# Recognition of nuclear receptor 2C2-associated protein by a helical minibinder

A phenylalanine sits in a loop of nuclear receptor 2C2-associated protein, between an aspartate and an arginine that lie close by in sequence. The protein, from the obscura subgroup, is the target of an 83-residue minibinder that meets it with its second and third helices. Every structure and effect described here is predicted, and none rests on a binding measurement.

Target sequence, possibly a single domain: MNVLTNVKFTCRVSSVLNKDVKQYGKQYMFDQNDDTSWSSDEGTPQWIIMTLDEPQTVTGLSLQFQGGFSGQQFTALVYSHSREGEPTYQETFYPEDINSPQRFYFKDASLTKSCSKIKLVFESMSDLFGRIIVYNFQILS

Starting binder: GEDDLEEIIELLGELKSTNGHSKKKTKKFLENILEEFVEIQEILEEIDDGNEEIKEKVFEKFIPELLHKLPLFLERLERRKKQ

Structure prediction before any mutation:
Amino acid sequence: MNVLTNVKFTCRVSSVLNKDVKQYGKQYMFDQNDDTSWSSDEGTPQWIIMTLDEPQTVTGLSLQFQGGFSGQQFTALVYSHSREGEPTYQETFYPEDINSPQRFYFKDASLTKSCSKIKLVFESMSDLFGRIIVYNFQILS
Amino acid sequence: GEDDLEEIIELLGELKSTNGHSKKKTKKFLENILEEFVEIQEILEEIDDGNEEIKEKVFEKFIPELLHKLPLFLERLERRKKQ
Repeated sequence: MNVLTNVKFTCRVSSVLNKDVKQYGKQYMFDQNDDTSWSSDEGTPQWIIMTLDEPQTVTGLSLQFQGGFSGQQFTALVYSHSREGEPTYQETFYPEDINSPQRFYFKDASLTKSCSKIKLVFESMSDLFGRIIVYNFQILS
Repeated sequence: GEDDLEEIIELLGELKSTNGHSKKKTKKFLENILEEFVEIQEILEEIDDGNEEIKEKVFEKFIPELLHKLPLFLERLERRKKQ
């Protein structure tokens, strides 16, 4: 279940292609429209920061990339409201470079039961110039 | 080799011809991904005949990546045609 349908949140991203937020902004990861996407500018790392207005129990993530512009490796940093400044859990994932949605489940979800903030850091992209394109992003309970 | 380069040029031509007949959303998608290929194409055109070392590095590094990426782009365009 996607927790983002049940809680207010804010999202920040590392960059947007040509700074054109109207065409390629972060909002297009959450509109359930696979014709629109967040598209980053060039460079490494790229990142997404989600801040949830109320703590949520989370077990995983869902990401849908454009093949050819996927994250090859990313670290998820999970933060609880009670431990400001340091993550309560982190885990590194290695997506496939494909067009379909992919799900990533935390190995130790006992440490992600109270998530107020999550940061994804993409250290490596399939794209030579370090661009990432994301059609859909969900946080799973 | 040169056969791989010719295949990439043909695939880029197919992508560009699709853009000429497409809806606004598909046009935005193609603009998003084709700008990178224009940069690669310009690099290939600037390779001096006398600089074979750079030419070989381009073939060894960029060509396999492009051959991997282009079918993934065409796969999405085929899905849009059916919608």

Each step makes substitutions in the incumbent, the best binder so far, which at first is the starting design.

Step 1. S22H+E31G+E35A+E36M alters a loop and helix 2. Binder S22 and E31 have no steady contacts, E35 grazes target N18, and E36 packs on target F129 near the like-charged D127. In simulations of the complex, the variant is predicted to bind more favorably than the start, and it becomes the incumbent. M36 still packs on F129, G31 and A35 brush target L17, and binder E39 gains a salt bridge to target R131. Removing an acid near D127 probably helps, although no substitution is isolated.

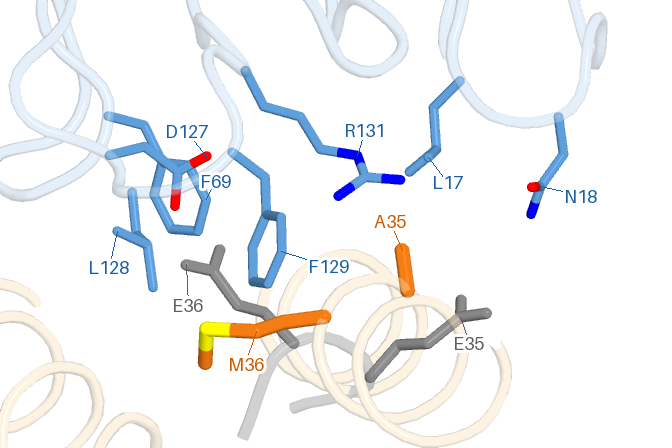
E36M and E35A near target L17, D127, F129 and R131, with old side chains gray, new ones orange and target residues blue. Each close-up shows one of several predicted models, with close polar atoms joined by dashes; the text goes by what most predictions agree on, which may be fewer bonds.

Step 2. I40M+K69N+L72I+E75R spans both contacting helices. Binder I40 packs on target F129, K69 lies on target G68 and F69 and pairs with D127, and L72 and E75 hydrogen-bond to target N99. If tested, the variant should come out far behind the incumbent. It has no reliable pose. Asparagine cannot retain the K69 salt bridge, a possible cause among several.

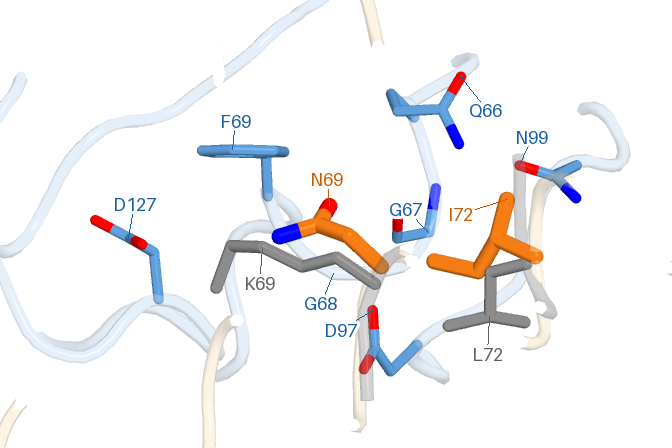
K69N and L72I, overlaid on the earlier pose, near target G67, G68, N99 and D127.

Step 3. E65S+H68K changes helix 3, where binder E65 hydrogen-bonds to the backbone of target L128, and H68 packs on target G68 and S126 and bonds to D97. When introduced, the pair is predicted to impair binding severely. The complex has no dependable geometry, so contacts cannot explain the loss or assign it to either substitution.

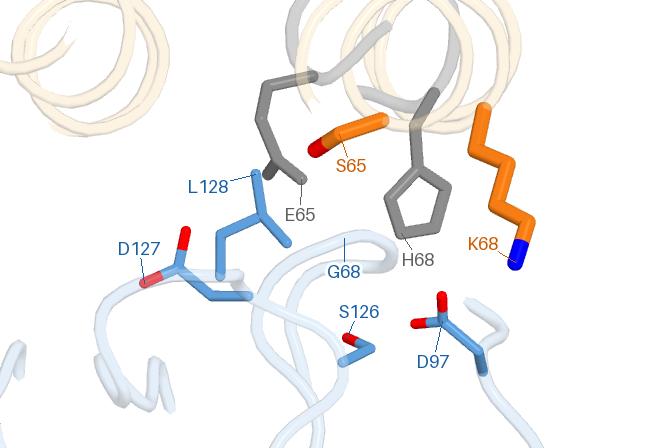
H68K and E65S near target G68, D97, S126 and L128.

Step 4. K24H+K25R+K28E+F73M replaces a run of lysines and a phenylalanine. Binder K24 and K25 pack on target D35, K25 pairs with target D34, K28 bonds to the backbone of target Q23, and F73 grazes target Q66. In simulation, the variant is computed to bind far less favorably than the incumbent. Its placement is uncertain, and the responsible substitution remains unknown.

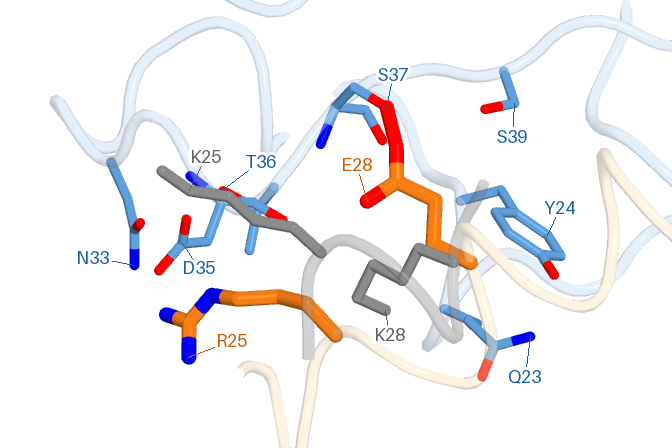
K28E and K25R near target Q23, Y24, D35 and T36.

Step 5. K25D+H68K reverses the charge of the binder lysine that pairs with target D34 and replaces the histidine that bonds to target D97. Put to the test, the variant should finish far ahead, and it becomes the incumbent. D25 hydrogen-bonds to target Y135, despite lying near the acidic target D35, while K68 bonds to the backbone of target S126. These bonds may outweigh the lost ones. H68K also appears in step 3, so its effect seems to depend on its partner.

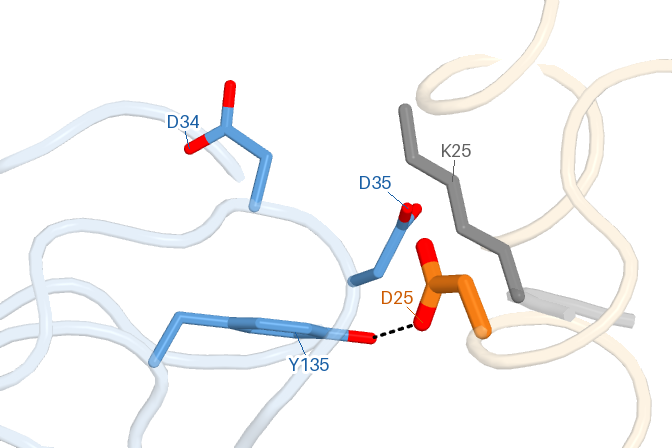
K25D near target D34, D35 and Y135.

Step 6. R80I removes a helix 3 arginine that bonds to the backbone of target D34 and forms a salt bridge with target D35. In this binder, it is predicted to weaken binding greatly. No credible pose emerges. Isoleucine has neither charge nor side-chain hydrogen-bond donors, which probably leaves this acidic loop without an important partner.

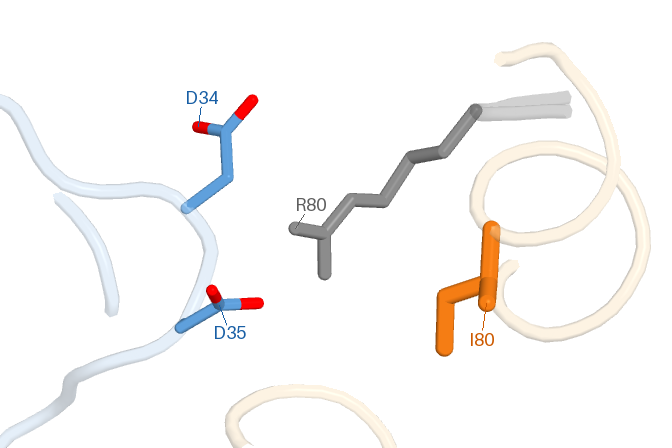
R80I, overlaid on the earlier pose, beside target D34 and D35.

Step 7. F29W+I33P+F73Y+R80A alters binder residues that touch target F69 (F29 and I33), Q66 (F29 and F73) and the D34–D35 pair (R80). The simulated variant is predicted to bind far less favorably than the incumbent. The binder shifts, bringing W29 onto target F129 and breaking the bond from D25 to target Y135, while P33 and A80 make no steady contact. A proline within helix 2 and the missing arginine are both plausible causes.

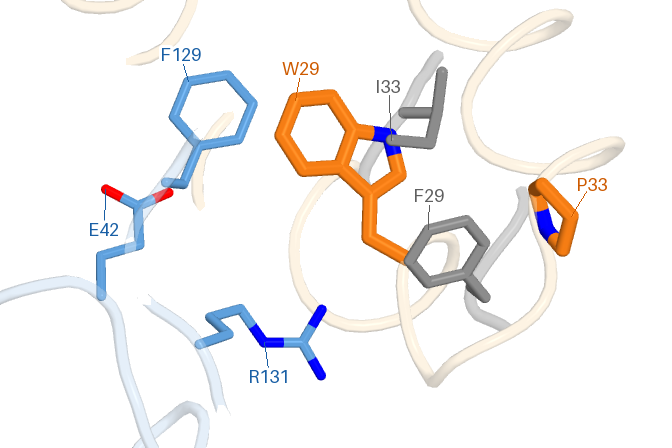
F29W and I33P, with the old binder overlaid on the new pose, near target E42, F129 and R131.

Step 8. N32S shortens a helix 2 residue that hydrogen-bonds to target S39 and packs on target F69 and I133. If tested, it should fall behind the incumbent. S32 keeps only the contact with F69. Serine appears too small to preserve the packing, and it does not take over the hydrogen bond.

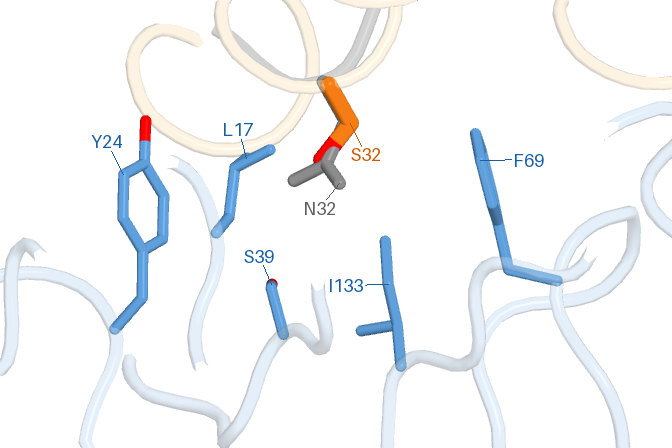
N32S among target S39, F69 and I133.

Step 9. K28N replaces a binder lysine that packs on target Q23 and Y24 and bonds to the Q23 backbone. Its introduction is predicted to improve binding, and the variant becomes the incumbent. N28 stays against Y24 and now bonds to the side chain of Q23. A short amide may suit this glutamine better, with less flexibility to lose on binding.

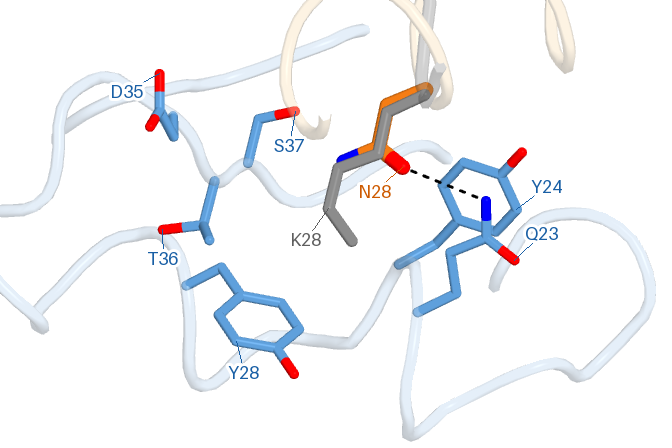
K28N beside target Q23 and Y24.

Step 10. N32V puts a branched hydrocarbon in place of the binder amide that contacts target S39, F69 and I133. In simulations, the variant is computed to bind about as favorably as the incumbent, which stays. V32 gives up the S39 bond but packs on target L17 as well as F69 and I133. Extra nonpolar contact seems to repay the lost bond, as serine could not.

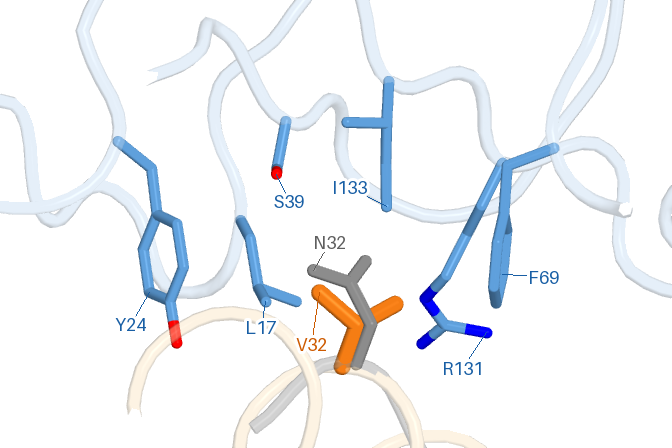
N32V among target L17, S39, F69 and I133.

Step 11. M36D exchanges the binder methionine on target F129 for a short acid. A test should place it far behind the incumbent. D36 still touches F129 and pairs with target R131, but it lies near target D127, and binder E39 loses its own bridge to R131. Binder N32 also loses target S39 and I133. The new salt bridge apparently cannot offset charge repulsion and disturbed neighbors.

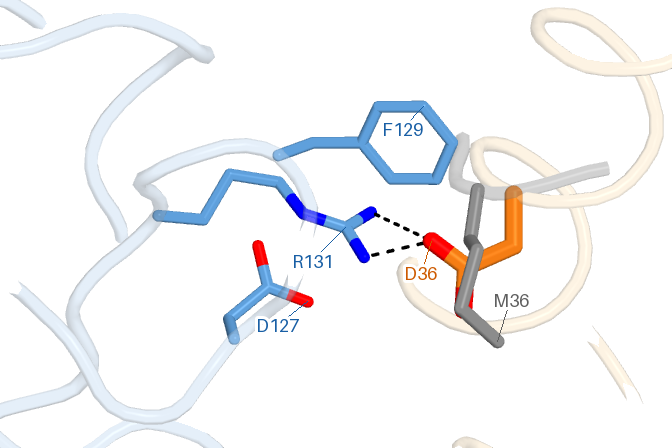
M36D near target D127, F129 and R131.

Step 12. D25A trims the binder aspartate that packs on target D35 and hydrogen-bonds to target Y135. When introduced, it is expected to impair binding. A25 makes backbone bonds with D35 but no longer reaches Y135, and binder R80 loses its bonds to target D34 and D35. The aspartate therefore seems to support a local polar network worth more than the repulsion it brings.

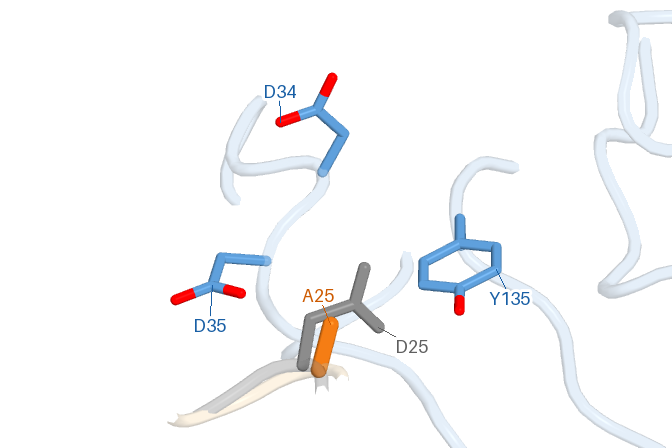
D25A near target D34, D35 and Y135.

Step 13. G1F+M36D changes the binder's first residue, which has no steady target contact, and again the methionine on target F129. The modelled variant binds far less favorably than the incumbent. F1 finds no partner, and D36 causes the same rearrangement as in step 11. Since M36D alone gives a loss of this size, it probably accounts for the result.

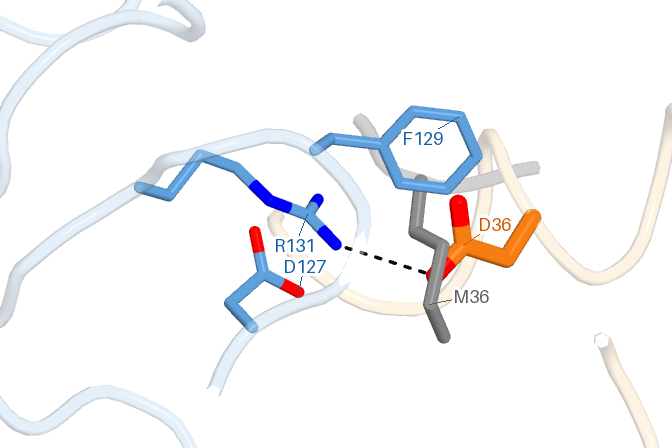
M36D near target D127, F129 and R131.

Step 14. E14K+N32V+I40F+E65S touches all three helices. Binder E14 has no steady contact, N32 bonds to target S39, I40 packs on target F129, and E65 bonds to the backbone of target L128. If tested, the variant should come out level with the incumbent, which is retained. V32 packs as in step 10, F40 only skims F129, S65 keeps its packing on L128, and binder K68 trades target S126 for a salt bridge with target D97. Gains and losses may cancel. E65S and K68 coexist here, so the result of step 3 appears to depend on the surrounding sequence.

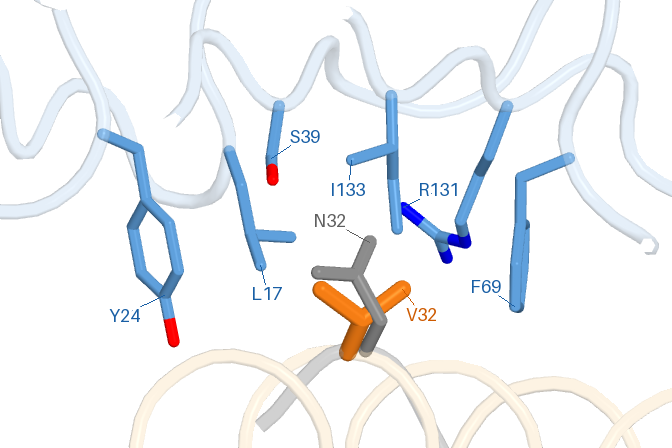
N32V among target L17, S39, F69 and I133.

Step 15. E56R reverses a charge in helix 3, at a position with no steady target contact. It is predicted to have essentially no effect on binding, and the incumbent stands. R56 also lies clear of the target, probably too far away for its charge to matter.

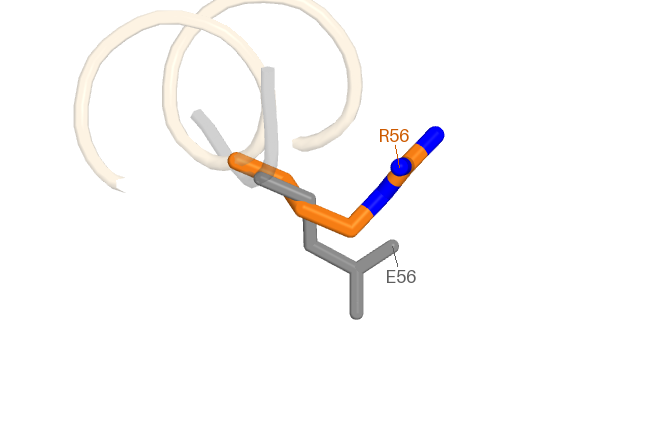
E56R, with no target residue close enough to be drawn.

Step 16. K24E+E39V+K61D+F73V alters both contacting helices. Binder K24 packs on target T36, E39 lies on target F129 and pairs with R131, K61 grazes target L128, and F73 packs on target Q66. In simulation, the variant is predicted to bind far less favorably than the incumbent. No trustworthy pose results. Losing the R131 bridge and adding acids opposite an acidic surface could both contribute.

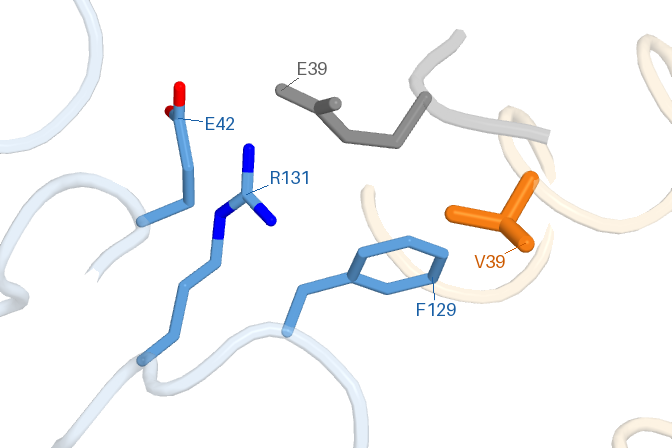
E39V, overlaid on the earlier pose, near target E42, F129 and R131.

Step 17. L72K replaces a binder leucine that packs on target G67 and bonds through its backbone to target N99. In a test, it should run even with the incumbent, so it is not carried forward. K72 keeps both contacts and adds a salt bridge to target D97, while binder E75 loses its bond to N99. The exchange seems to bring no net profit.

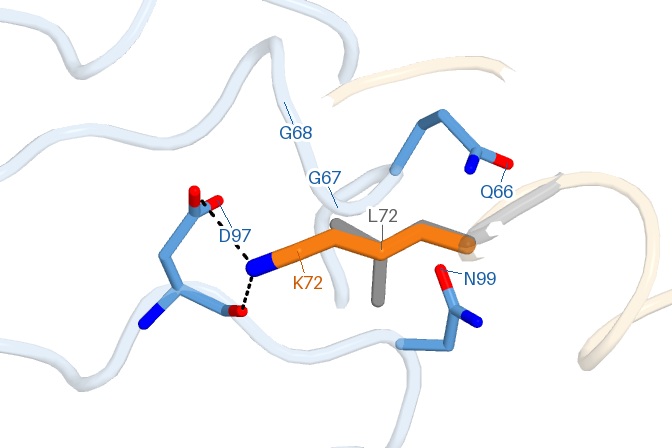
L72K near target G67, D97 and N99.

Step 18. F29R+E39Y replaces the binder phenylalanine on target F69 and the glutamate paired with target R131. Together they are predicted to impair binding sharply. R29 forms a salt bridge with target D35, and binder K24 and D25 lose their packing on that loop. Y39 touches target F129 but cannot form the R131 bridge. Either the lost aromatic packing or the lost ion pair could be responsible.

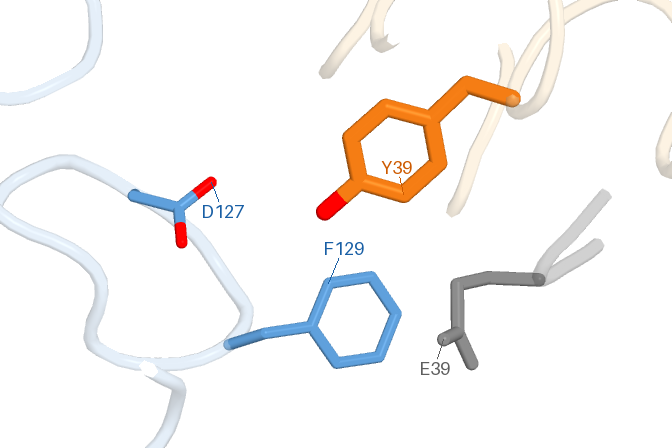
E39Y, with the old binder overlaid on the new pose, near target D127 and F129.

Step 19. R80I again replaces the binder arginine that holds target D34 and D35, now with N28 present. In simulations, the variant is computed to bind far less favorably than the incumbent. I80 makes no steady contact, and binder D25 loses target Y135. New bonds from N28 to target S37 apparently do not compensate. As in step 12, binder positions 25 and 80 seem to support each other.

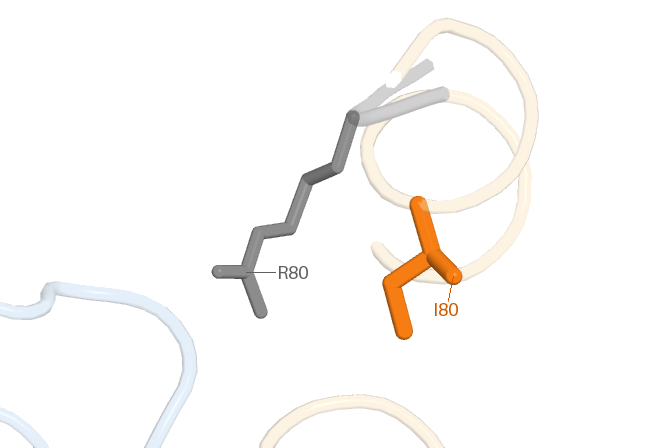
R80I, with the old binder overlaid on the new pose and no target residue close enough to be drawn.

The best design is the incumbent from step 9, carrying S22H+K25D+K28N+E31G+E35A+E36M+H68K. It is predicted to bind far more favorably than the start, with a confidently modelled interface.

Final binder: GEDDLEEIIELLGELKSTNGHHKKDTKNFLGNILAMFVEIQEILEEIDDGNEEIKEKVFEKFIPELLKKLPLFLERLERRKKQ

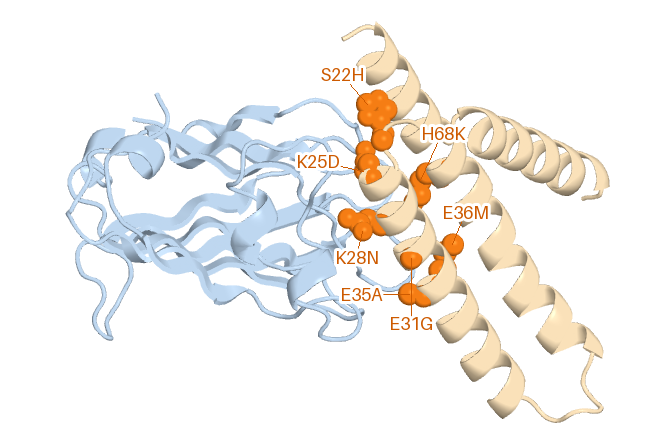
The final complex, with the target pale blue, the binder pale orange and side chains that differ from the start as orange spheres.

The predictions favor a nonpolar center on helix 2, bordered by well-placed polar groups. Binder M36, I40 and I43 cover target F129, while F29 and I33 meet target F69. Position 36 does better with methionine than with aspartate, probably because target D127 is close. Position 32 accepts asparagine or valine, both of which reach target I133, but fares worse with serine.

Around this center, the predictions favor arginine at binder position 80 for target D34 and D35, aspartate at 25 for target Y135, and asparagine at 28 for target Q23. The salt bridges from binder E39 to target R131 and from binder K69 to target D127 also seem worth keeping, though neither is changed alone. Position 72 tolerates leucine or lysine. The clearest things to avoid are aspartate at 36 and isoleucine at 80, along with any assumption that a new salt bridge will by itself improve predicted binding.